# Reshaping a nanobody against L-ectoine synthase

The starting design is a 116-residue nanobody (VHH) directed at L-ectoine synthase from Gammaproteobacteria. All structures and binding effects described here come from prediction, not laboratory measurement.

Target sequence: MTLLLLSAAISAAPINLEQMVAPSDLDNIKVVPLTSNQDASQFLIYVKKSVPLHIHKEHSEMVYIVDGEGQMQLGDKTFTIKKGDFVKIDENTPHGVKVTSSQPLKVLSTQTPEYFGKDKHRVDNHE

Starting nanobody: EVQLVESGGGLVQAGGSLRLSCAASGSIDDDDNEGWYRQAPGKQRVVVASIMPFDFARYSNSVKGRFTISRDNAKNTVYLQMNSLKPEDTAVYYCWLNTHNGDDYWGQGTQVTVSS

Co-folded model of the target and the binder:
Amino acid sequence: MTLLLLSAAISAAPINLEQMVAPSDLDNIKVVPLTSNQDASQFLIYVKKSVPLHIHKEHSEMVYIVDGEGQMQLGDKTFTIKKGDFVKIDENTPHGVKVTSSQPLKVLSTQTPEYFGKDKHRVDNHE
Amino acid sequence: EVQLVESGGGLVQAGGSLRLSCAASGSIDDDDNEGWYRQAPGKQRVVVASIMPFDFARYSNSVKGRFTISRDNAKNTVYLQMNSLKPEDTAVYYCWLNTHNGDDYWGQGTQVTVSS
Repeated sequence: MTLLLLSAAISAAPINLEQMVAPSDLDNIKVVPLTSNQDASQFLIYVKKSVPLHIHKEHSEMVYIVDGEGQMQLGDKTFTIKKGDFVKIDENTPHGVKVTSSQPLKVLSTQTPEYFGKDKHRVDNHE
Repeated sequence: EVQLVESGGGLVQAGGSLRLSCAASGSIDDDDNEGWYRQAPGKQRVVVASIMPFDFARYSNSVKGRFTISRDNAKNTVYLQMNSLKPEDTAVYYCWLNTHNGDDYWGQGTQVTVSS
């Protein structure tokens, strides 16, 4: 079941994030929007290889690992993240991930306040 | 490298409509985020609307219900349909593209002026 698709018009029925599958054409990062309002935006994110080091200047991010495993950098710290882990990423905090599991990392990401798609800024490209 | 060119701005009476277009010089990736910001005289540039993967559209509260963002990937073009325009919508409107790799691109802007 490849890109089943869907648009963002999600009904009130529950969505089982563990049962969602990555698109068959996943190259590295795929962002699947779940819901958004002025208080917060939530996305399901698949990562096959890595997420380069970056910051959010105007958003805090909370991340729950639905599946997979990786090495995360958060500020000056590096640690393993795995299924069941929760990580808070404050504004202007460098963070990135290197995927270590054979299956993609699957992450529920919550950005607060509402995320319009522009607040991802690479760190090393500025130095 | 991508260049963005806005068009469709102009002068319109309050209550009127305009459709802005933003043509990209290269192919738009379905995984990229696109949208519109505006800047009124003497103010900061603020978000108007965005469109994210799977055509997931978001709007600022000030334009919700009046503006509609859409895109045509075959034409590498993003549109902003602006209805029920108000004098406070007067601004320079900027198209933007944020690639899934974190690169930012901005257009040069198109002036929208709404007279009472």

Numbering runs sequentially along each chain rather than following an antibody scheme.

The nanobody sits across a patch of strands and loops. In CDR1, Asp31 pairs with the target's Lys30. CDR2 lies along the target's Val32, Pro33, Thr35 and Ser36 and reaches its Phe43, Glu114 and Phe116. CDR3 meets the target loop carrying Gly117, Lys118 and Lys120, with framework residues Tyr37, Val47 and Trp106 alongside. Each variant is built on the running best, initially this design, and compared with it.

## 1. N33S

Benchmarked against the running best, the N33S variant ranks far lower for predicted binding. Asn33 in CDR1 rests on the target's Gly117 and hydrogen-bonds to its backbone. With serine, the model cannot place the nanobody reliably. The shorter side chain may fall short of that backbone, and asparagine stays.

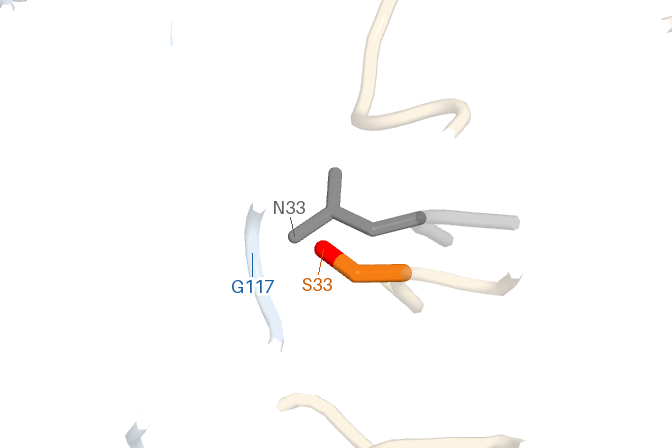
N33S beside the target's Gly117, with the old side chain in gray, the new one in orange and target residues in blue. In every panel, a dashed line is a polar contact in that particular model; only those that persist from model to model count as bonds in the text.

## 2. N33Q

N33Q appears in the model to impair binding severely. Glutamine keeps the amide but adds a carbon, and again no dependable complex emerges. With both a shorter and a longer polar residue faring badly, the bond to the target's Gly117 probably requires asparagine's particular reach. Asn33 is retained.

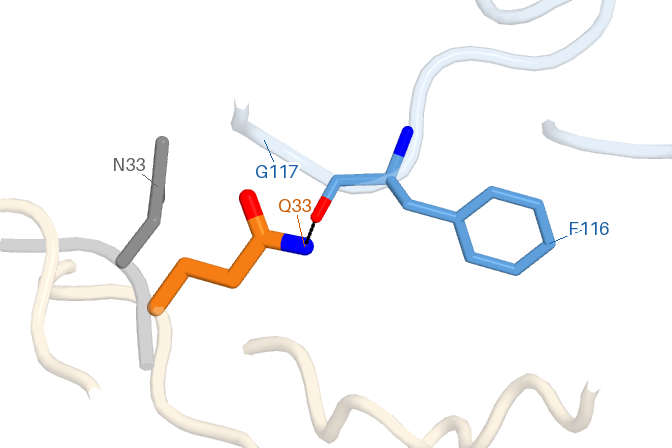
N33Q with the target's Phe116 and Gly117.

## 3. G102D

The G102D variant's predicted engagement with the target likely fades sharply. Gly102 in CDR3 only grazes the target's Lys120, and aspartate leaves the binding position uncertain. So slight a contact does not explain the drop, but a nearby positive residue is evidently no guarantee that an acid will help. The substitution is dropped.

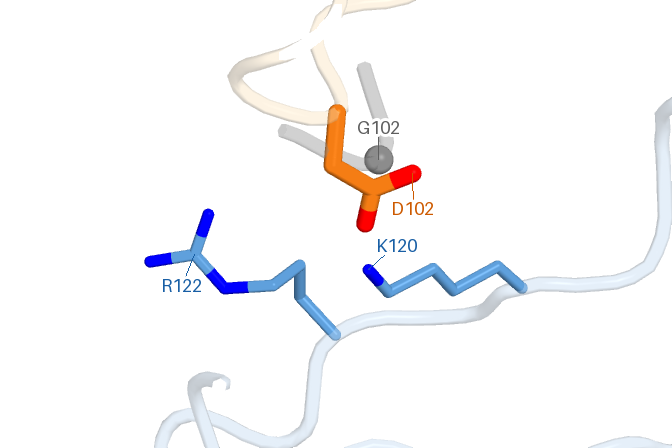
G102D near the target's Lys120 and Arg122.

## 4. F54K+Y59L

The modeled complex suggests that F54K+Y59L, versus the running best, leaves binding about unchanged. Both positions are in CDR2. Phe54 lies against the target's Leu6, Lys30, Val32 and Pro33, whereas lysine keeps only Pro33. Position 59 just brushes the target's Phe116 as either tyrosine or leucine. The ring at 54 may matter less than its footprint implies, although the substitutions could offset each other. Neither is carried forward.

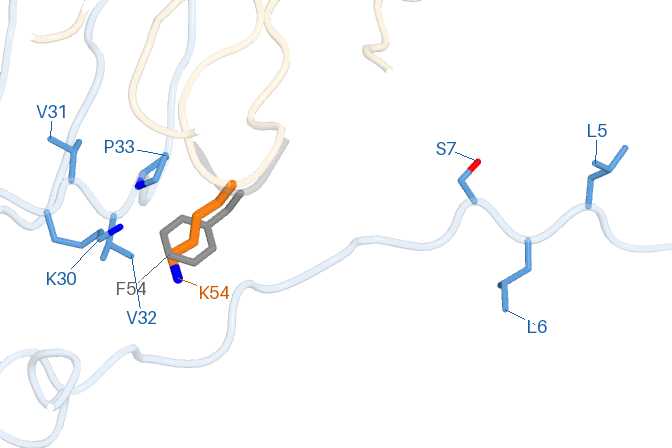
F54K with the target's Leu5 to Ser7 and Lys30 to Pro33.

## 5. F56L

Applied to the running best, F56L is predicted to disfavor binding strongly. Phe56 in CDR2 covers the target's Pro33, Thr35 and Ser36, and the leucine variant has no trustworthy placement. Aromatic faces pack well against proline, so this strand may need a broad, flat ring more than hydrophobicity alone. Phe56 remains.

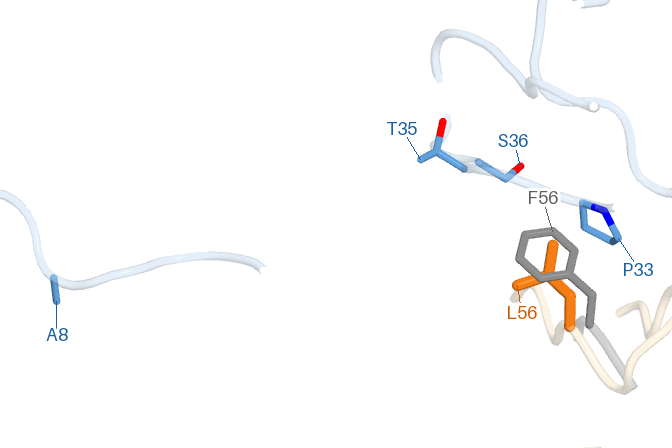
F56L with the target's Ala8, Pro33, Thr35 and Ser36.

## 6. D31Y

If the binder undergoes D31Y, its complex with the target is expected to form far less readily. Asp31 in CDR1 sits against the target's Lys30 in a salt bridge. With tyrosine, the model settles on no convincing arrangement. Lost charge pairing, added bulk or both could be responsible. Aspartate is kept.

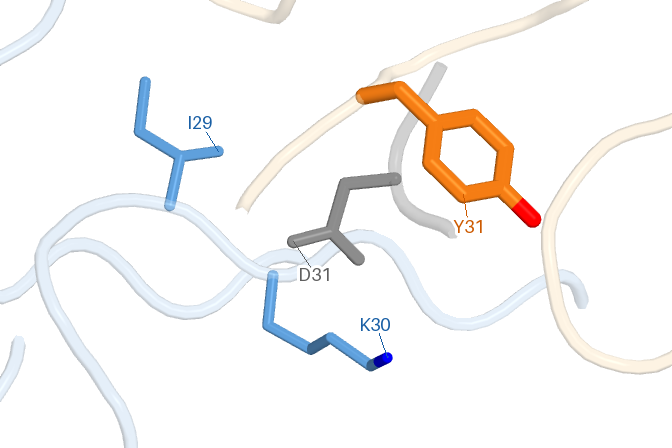
D31Y beside the target's Ile29 and Lys30.

## 7. N101E

Benchmarked against the running best, the N101E variant ranks higher for predicted binding. Asn101 in CDR3 makes only glancing contact with the target's Arg122, and glutamate skims both Lys120 and Arg122. No salt bridge appears, so the contacts leave the gain largely unexplained. N101E joins the running best.

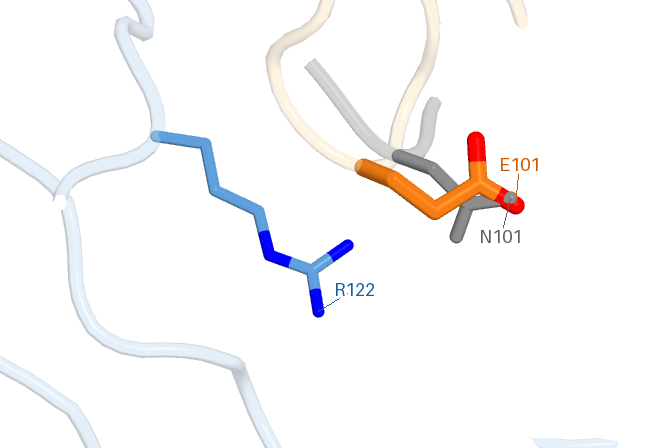
N101E near the target's Arg122.

## 8. R58K

R58K appears to have little effect on modeled binding. Arg58 in CDR2 lies against the target's Ser36 and Phe116, hydrogen-bonds to the Ser36 backbone and forms a salt bridge with Glu114. Lysine preserves the packing and the bridge, also leans on Glu114, and bonds to the Ser36 side chain instead. Either long, positive residue seems adequate. With nothing gained, arginine stays.

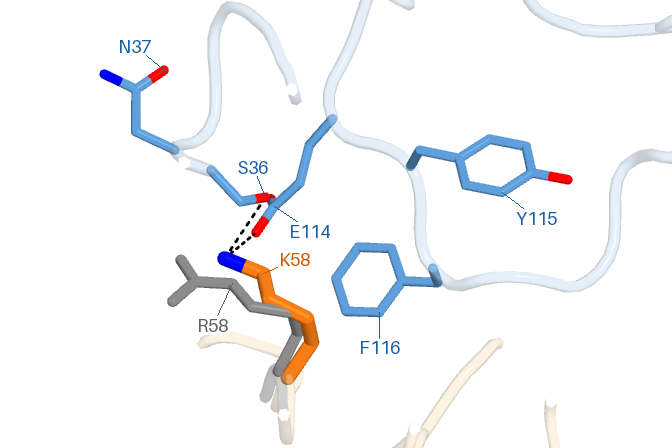
R58K among the target's Ser36, Asn37, Glu114, Tyr115 and Phe116.

## 9. N98L

The N98L variant's predicted engagement with the target likely intensifies. In the running best, Asn98 in CDR3 touches the target's Lys118 and hydrogen-bonds to the backbone of its Lys120. Leucine keeps only the Lys118 packing. Nearby, the binder's His100 loses its backbone bond to Lys120, while its Glu101 gains one to the target's Arg122.

Lysine has a hydrocarbon stem beneath its charged tip, which plausibly suits leucine, and the shift in the loop's bonds may also help. N98L is adopted.

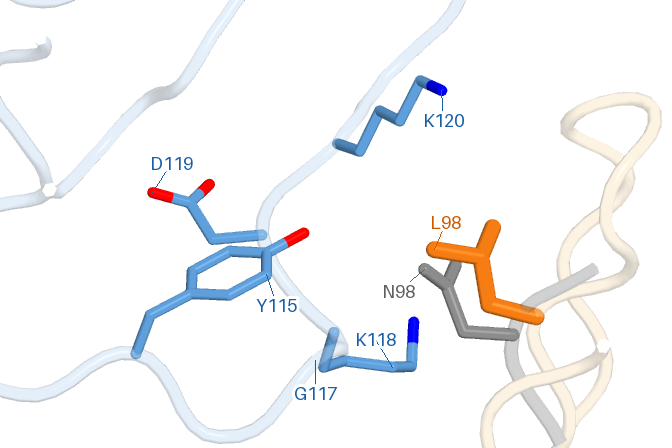
N98L with the target's Tyr115 and Gly117 to Lys120.

## 10. H100L

The modeled complex suggests that H100L, versus the running best, tightens binding. His100 in CDR3 now has no consistent partner. Leucine settles against the target's Ile29, and its backbone restores the bond to Lys120. The binder's Asp103 also gains a salt bridge with the target's Arg122. A hydrophobic foothold may steady the loop so that its neighbors engage. H100L is carried forward.

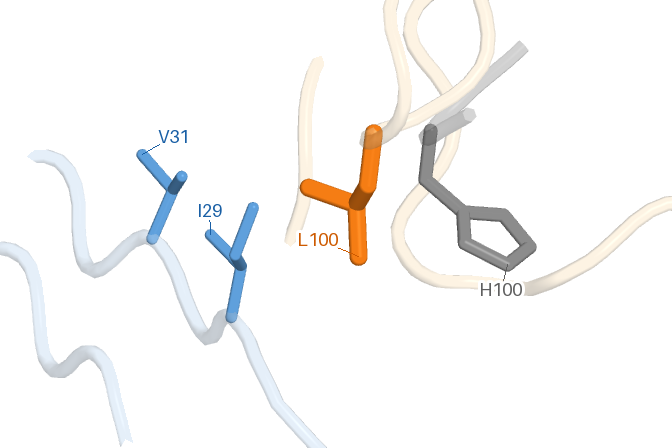
H100L beside the target's Ile29 and Val31.

## 11. E101K

Applied to the running best, E101K is predicted to be roughly binding-neutral. Both residues hydrogen-bond to the target's Arg122 through their own backbone, an interaction that needs no particular side chain. Tolerance of a charge reversal argues against simple electrostatics as the explanation for N101E. Glutamate stays for now.

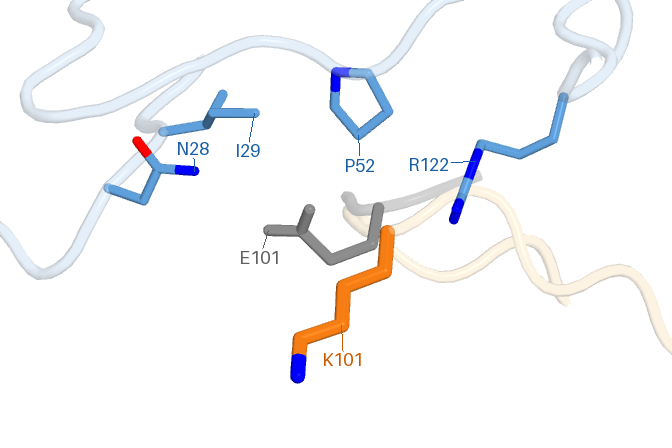
E101K with the target's Asn28, Ile29, Pro52 and Arg122.

## 12. L98S

If the binder undergoes L98S, its complex with the target is expected to form less readily. Leu98 presses against the target's Lys118, while serine makes only faint contact with Gly117 and Lys118. Leucine has now outperformed both asparagine and serine, suggesting that this position benefits from nonpolar bulk. Leu98 is retained.

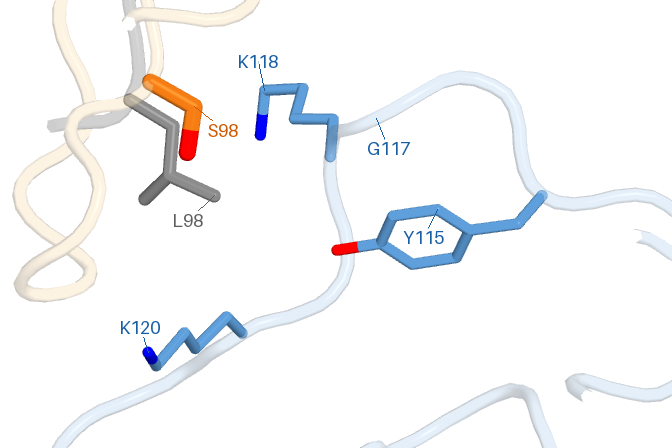
L98S with the target's Tyr115, Gly117, Lys118 and Lys120.

## 13. E101D+D104S

Benchmarked against the running best, the E101D+D104S variant ranks far lower for predicted binding. Asp101 keeps the backbone bond to the target's Arg122. Further along CDR3, Ser104 trades aspartate's salt bridge with the target's Lys118 for a plain hydrogen bond. The lost ion pair is a plausible cause, but shortening residue 101 may also cost something, and the effects cannot be separated. Both substitutions are discarded.

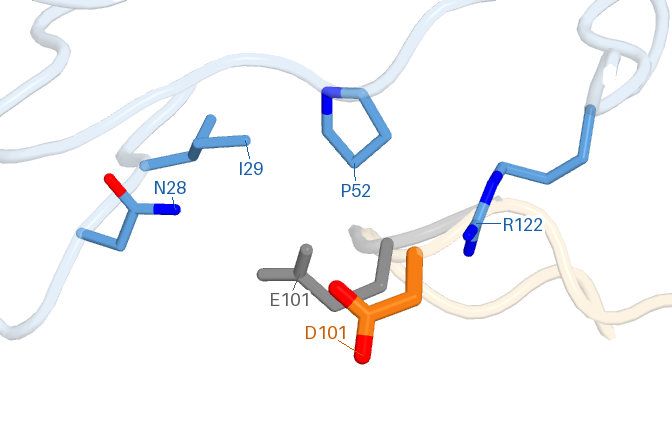
E101D with the target's Asn28, Ile29, Pro52 and Arg122.

## 14. S50L

S50L appears in the model to impair binding greatly. Ser50 in CDR2 nestles against the target's Phe116 and hydrogen-bonds to its backbone. The leucine variant yields no reliable complex. Leucine lacks the hydroxyl and may crowd the site, even though the neighboring ring is hydrophobic. Serine stays.

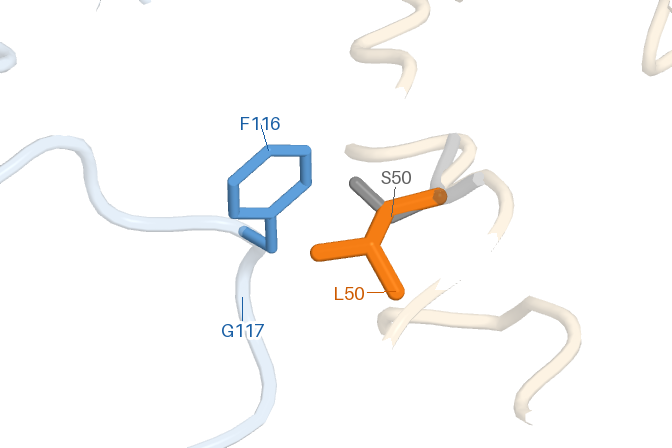
S50L laid onto the earlier design's pose, with the target's Phe116 and Gly117.

## 15. S50P+L100Y

The S50P+L100Y variant's predicted engagement with the target likely fades a great deal. Pro50 still touches the target's Phe116 but loses the hydrogen bond, and the binder's Met52 slips off Phe116. Tyr100 preserves leucine's contacts with the target's Ile29 and Lys120, while the binder's Glu101 newly touches the target's Pro52. Together with S50L, this casts suspicion on losing serine, though L100Y is not tested alone. Neither substitution is kept.

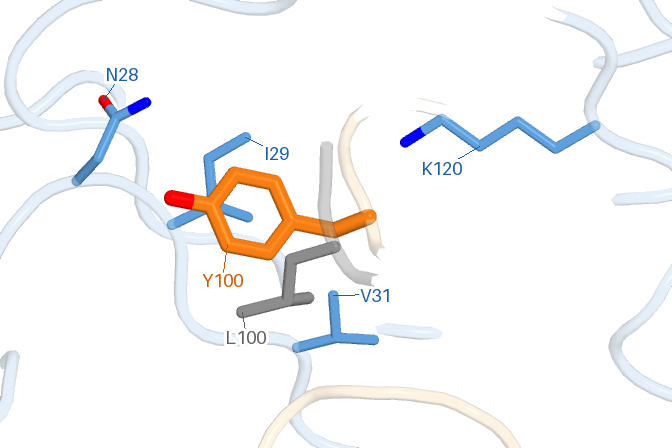
L100Y with the target's Asn28, Ile29, Val31 and Lys120.

## 16. W96Q

The modeled complex suggests that W96Q, versus the running best, loosens binding drastically. Trp96, at the base of CDR3, lies over the target's Gly117 and Lys118. With glutamine, the nanobody's position becomes uncertain. Glycine leaves its backbone open to a flat ring, and a slim polar side chain probably cannot replace that cover. Trp96 remains.

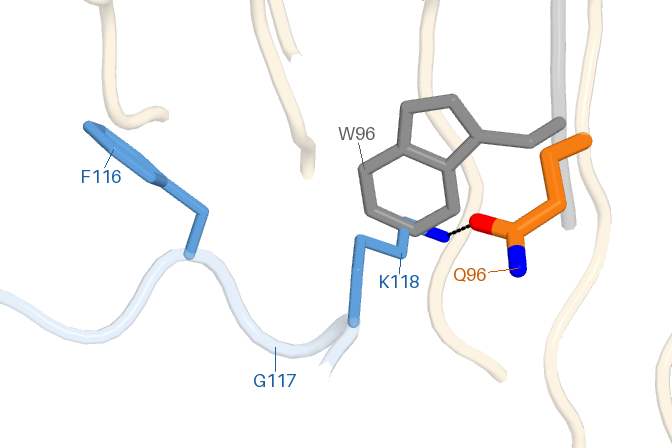
W96Q with the target's Phe116, Gly117 and Lys118.

## 17. E101Y+G102F

Applied to the running best, E101Y+G102F is predicted to favor binding. Tyr101 keeps the backbone bond to the target's Arg122, adds a hydrogen bond to Asn28 and rests on Pro52. Where Gly102 only skirted the target's Lys120 and Arg122, phenylalanine packs against both and against Val51, Pro52 and His54. Elsewhere, the binder's Met52 gains contact with the target's Tyr115, and Leu100 loses its backbone bond to Lys120.

The rings seem to cover a largely unused surface, and the credit belongs to the pair. In light of this, G102D more likely suffered from aspartate's chemistry than from any need for glycine. Both substitutions enter the running best.

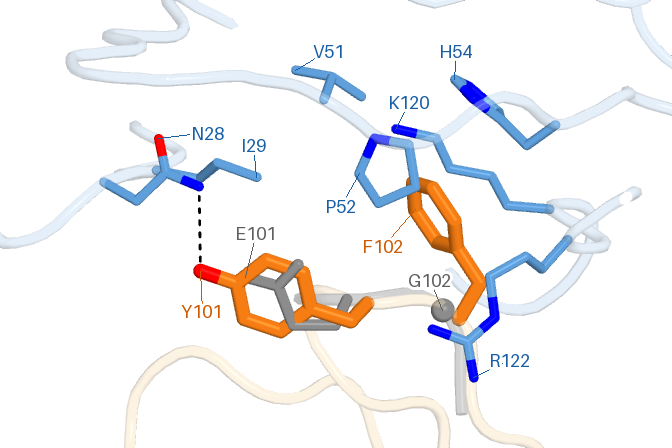
G102F and E101Y with the target's Asn28, Ile29, Val51, Pro52, His54, Lys120 and Arg122.

## 18. M52I+R58K

If the binder undergoes M52I+R58K, its complex with the target is expected to form less readily. Met52 in CDR2 spans the target's Phe43, Tyr115, Phe116 and Gly117. The shorter, branched isoleucine keeps Phe43 and picks up Pro33 but loses the rest. Lys58 retains the salt bridge to the target's Glu114 but gives up hydrogen bonding to Ser36. R58K alone was neutral in an earlier design, so M52I is the likelier cause, although Lys58 kept a Ser36 bond on that occasion. Neither is adopted.

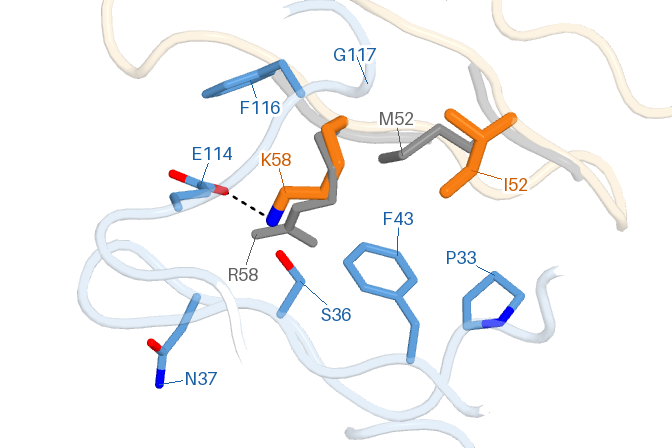
R58K and M52I with the target's Pro33, Ser36, Asn37, Phe43, Glu114, Phe116 and Gly117.

## The resulting design

The overall best is variant 17, which differs from the start by N98L+H100L+N101Y+G102F, all in CDR3. Its predicted binding is far better than the starting design's, and its interface is modeled with confidence.

Final nanobody: EVQLVESGGGLVQAGGSLRLSCAASGSIDDDDNEGWYRQAPGKQRVVVASIMPFDFARYSNSVKGRFTISRDNAKNTVYLQMNSLKPEDTAVYYCWLLTLYFDDYWGQGTQVTVSS

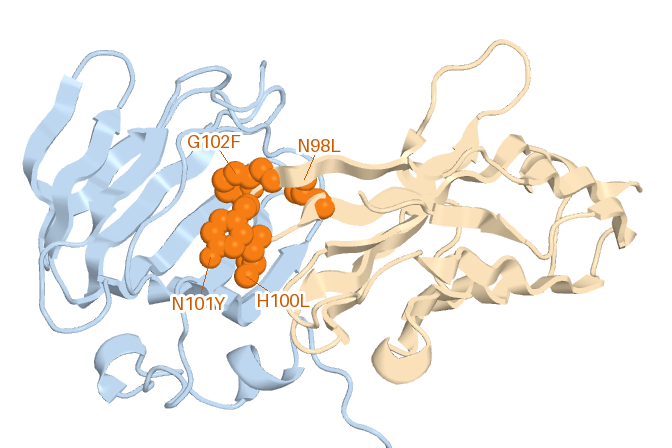
The whole final complex, with the target in pale blue, the binder in pale orange and side chains that differ from the start as orange spheres.

## What this target wants from a binder

The predictions favor a close fit around the target's Phe116, Gly117 and Lys118. On the binder, that means Asn33 and Ser50 to bond with the target's backbone, Trp96 for flat cover and probably the flexible Met52. Phe56 supplies the ring over the target's Pro33.

They also favor keeping charges paired: binder Asp31 with target Lys30, arginine or lysine at binder position 58 with target Glu114, and probably binder Asp104 with target Lys118.

The predicted gains come mainly from nonpolar and aromatic side chains in CDR3: Leu98 against the target's Lys118, Leu100 against its Ile29, and Tyr101 with Phe102 around its Pro52.

The predictions argue against resizing residue 33, replacing Ser50, removing the rings at 56 or 96, putting a small polar residue at 98 or placing aspartate at 102. Added hydrophobic bulk seems to pay where the loop has surface left to cover, and to cost where it displaces a well-matched polar contact, as at binder positions 31 and 50.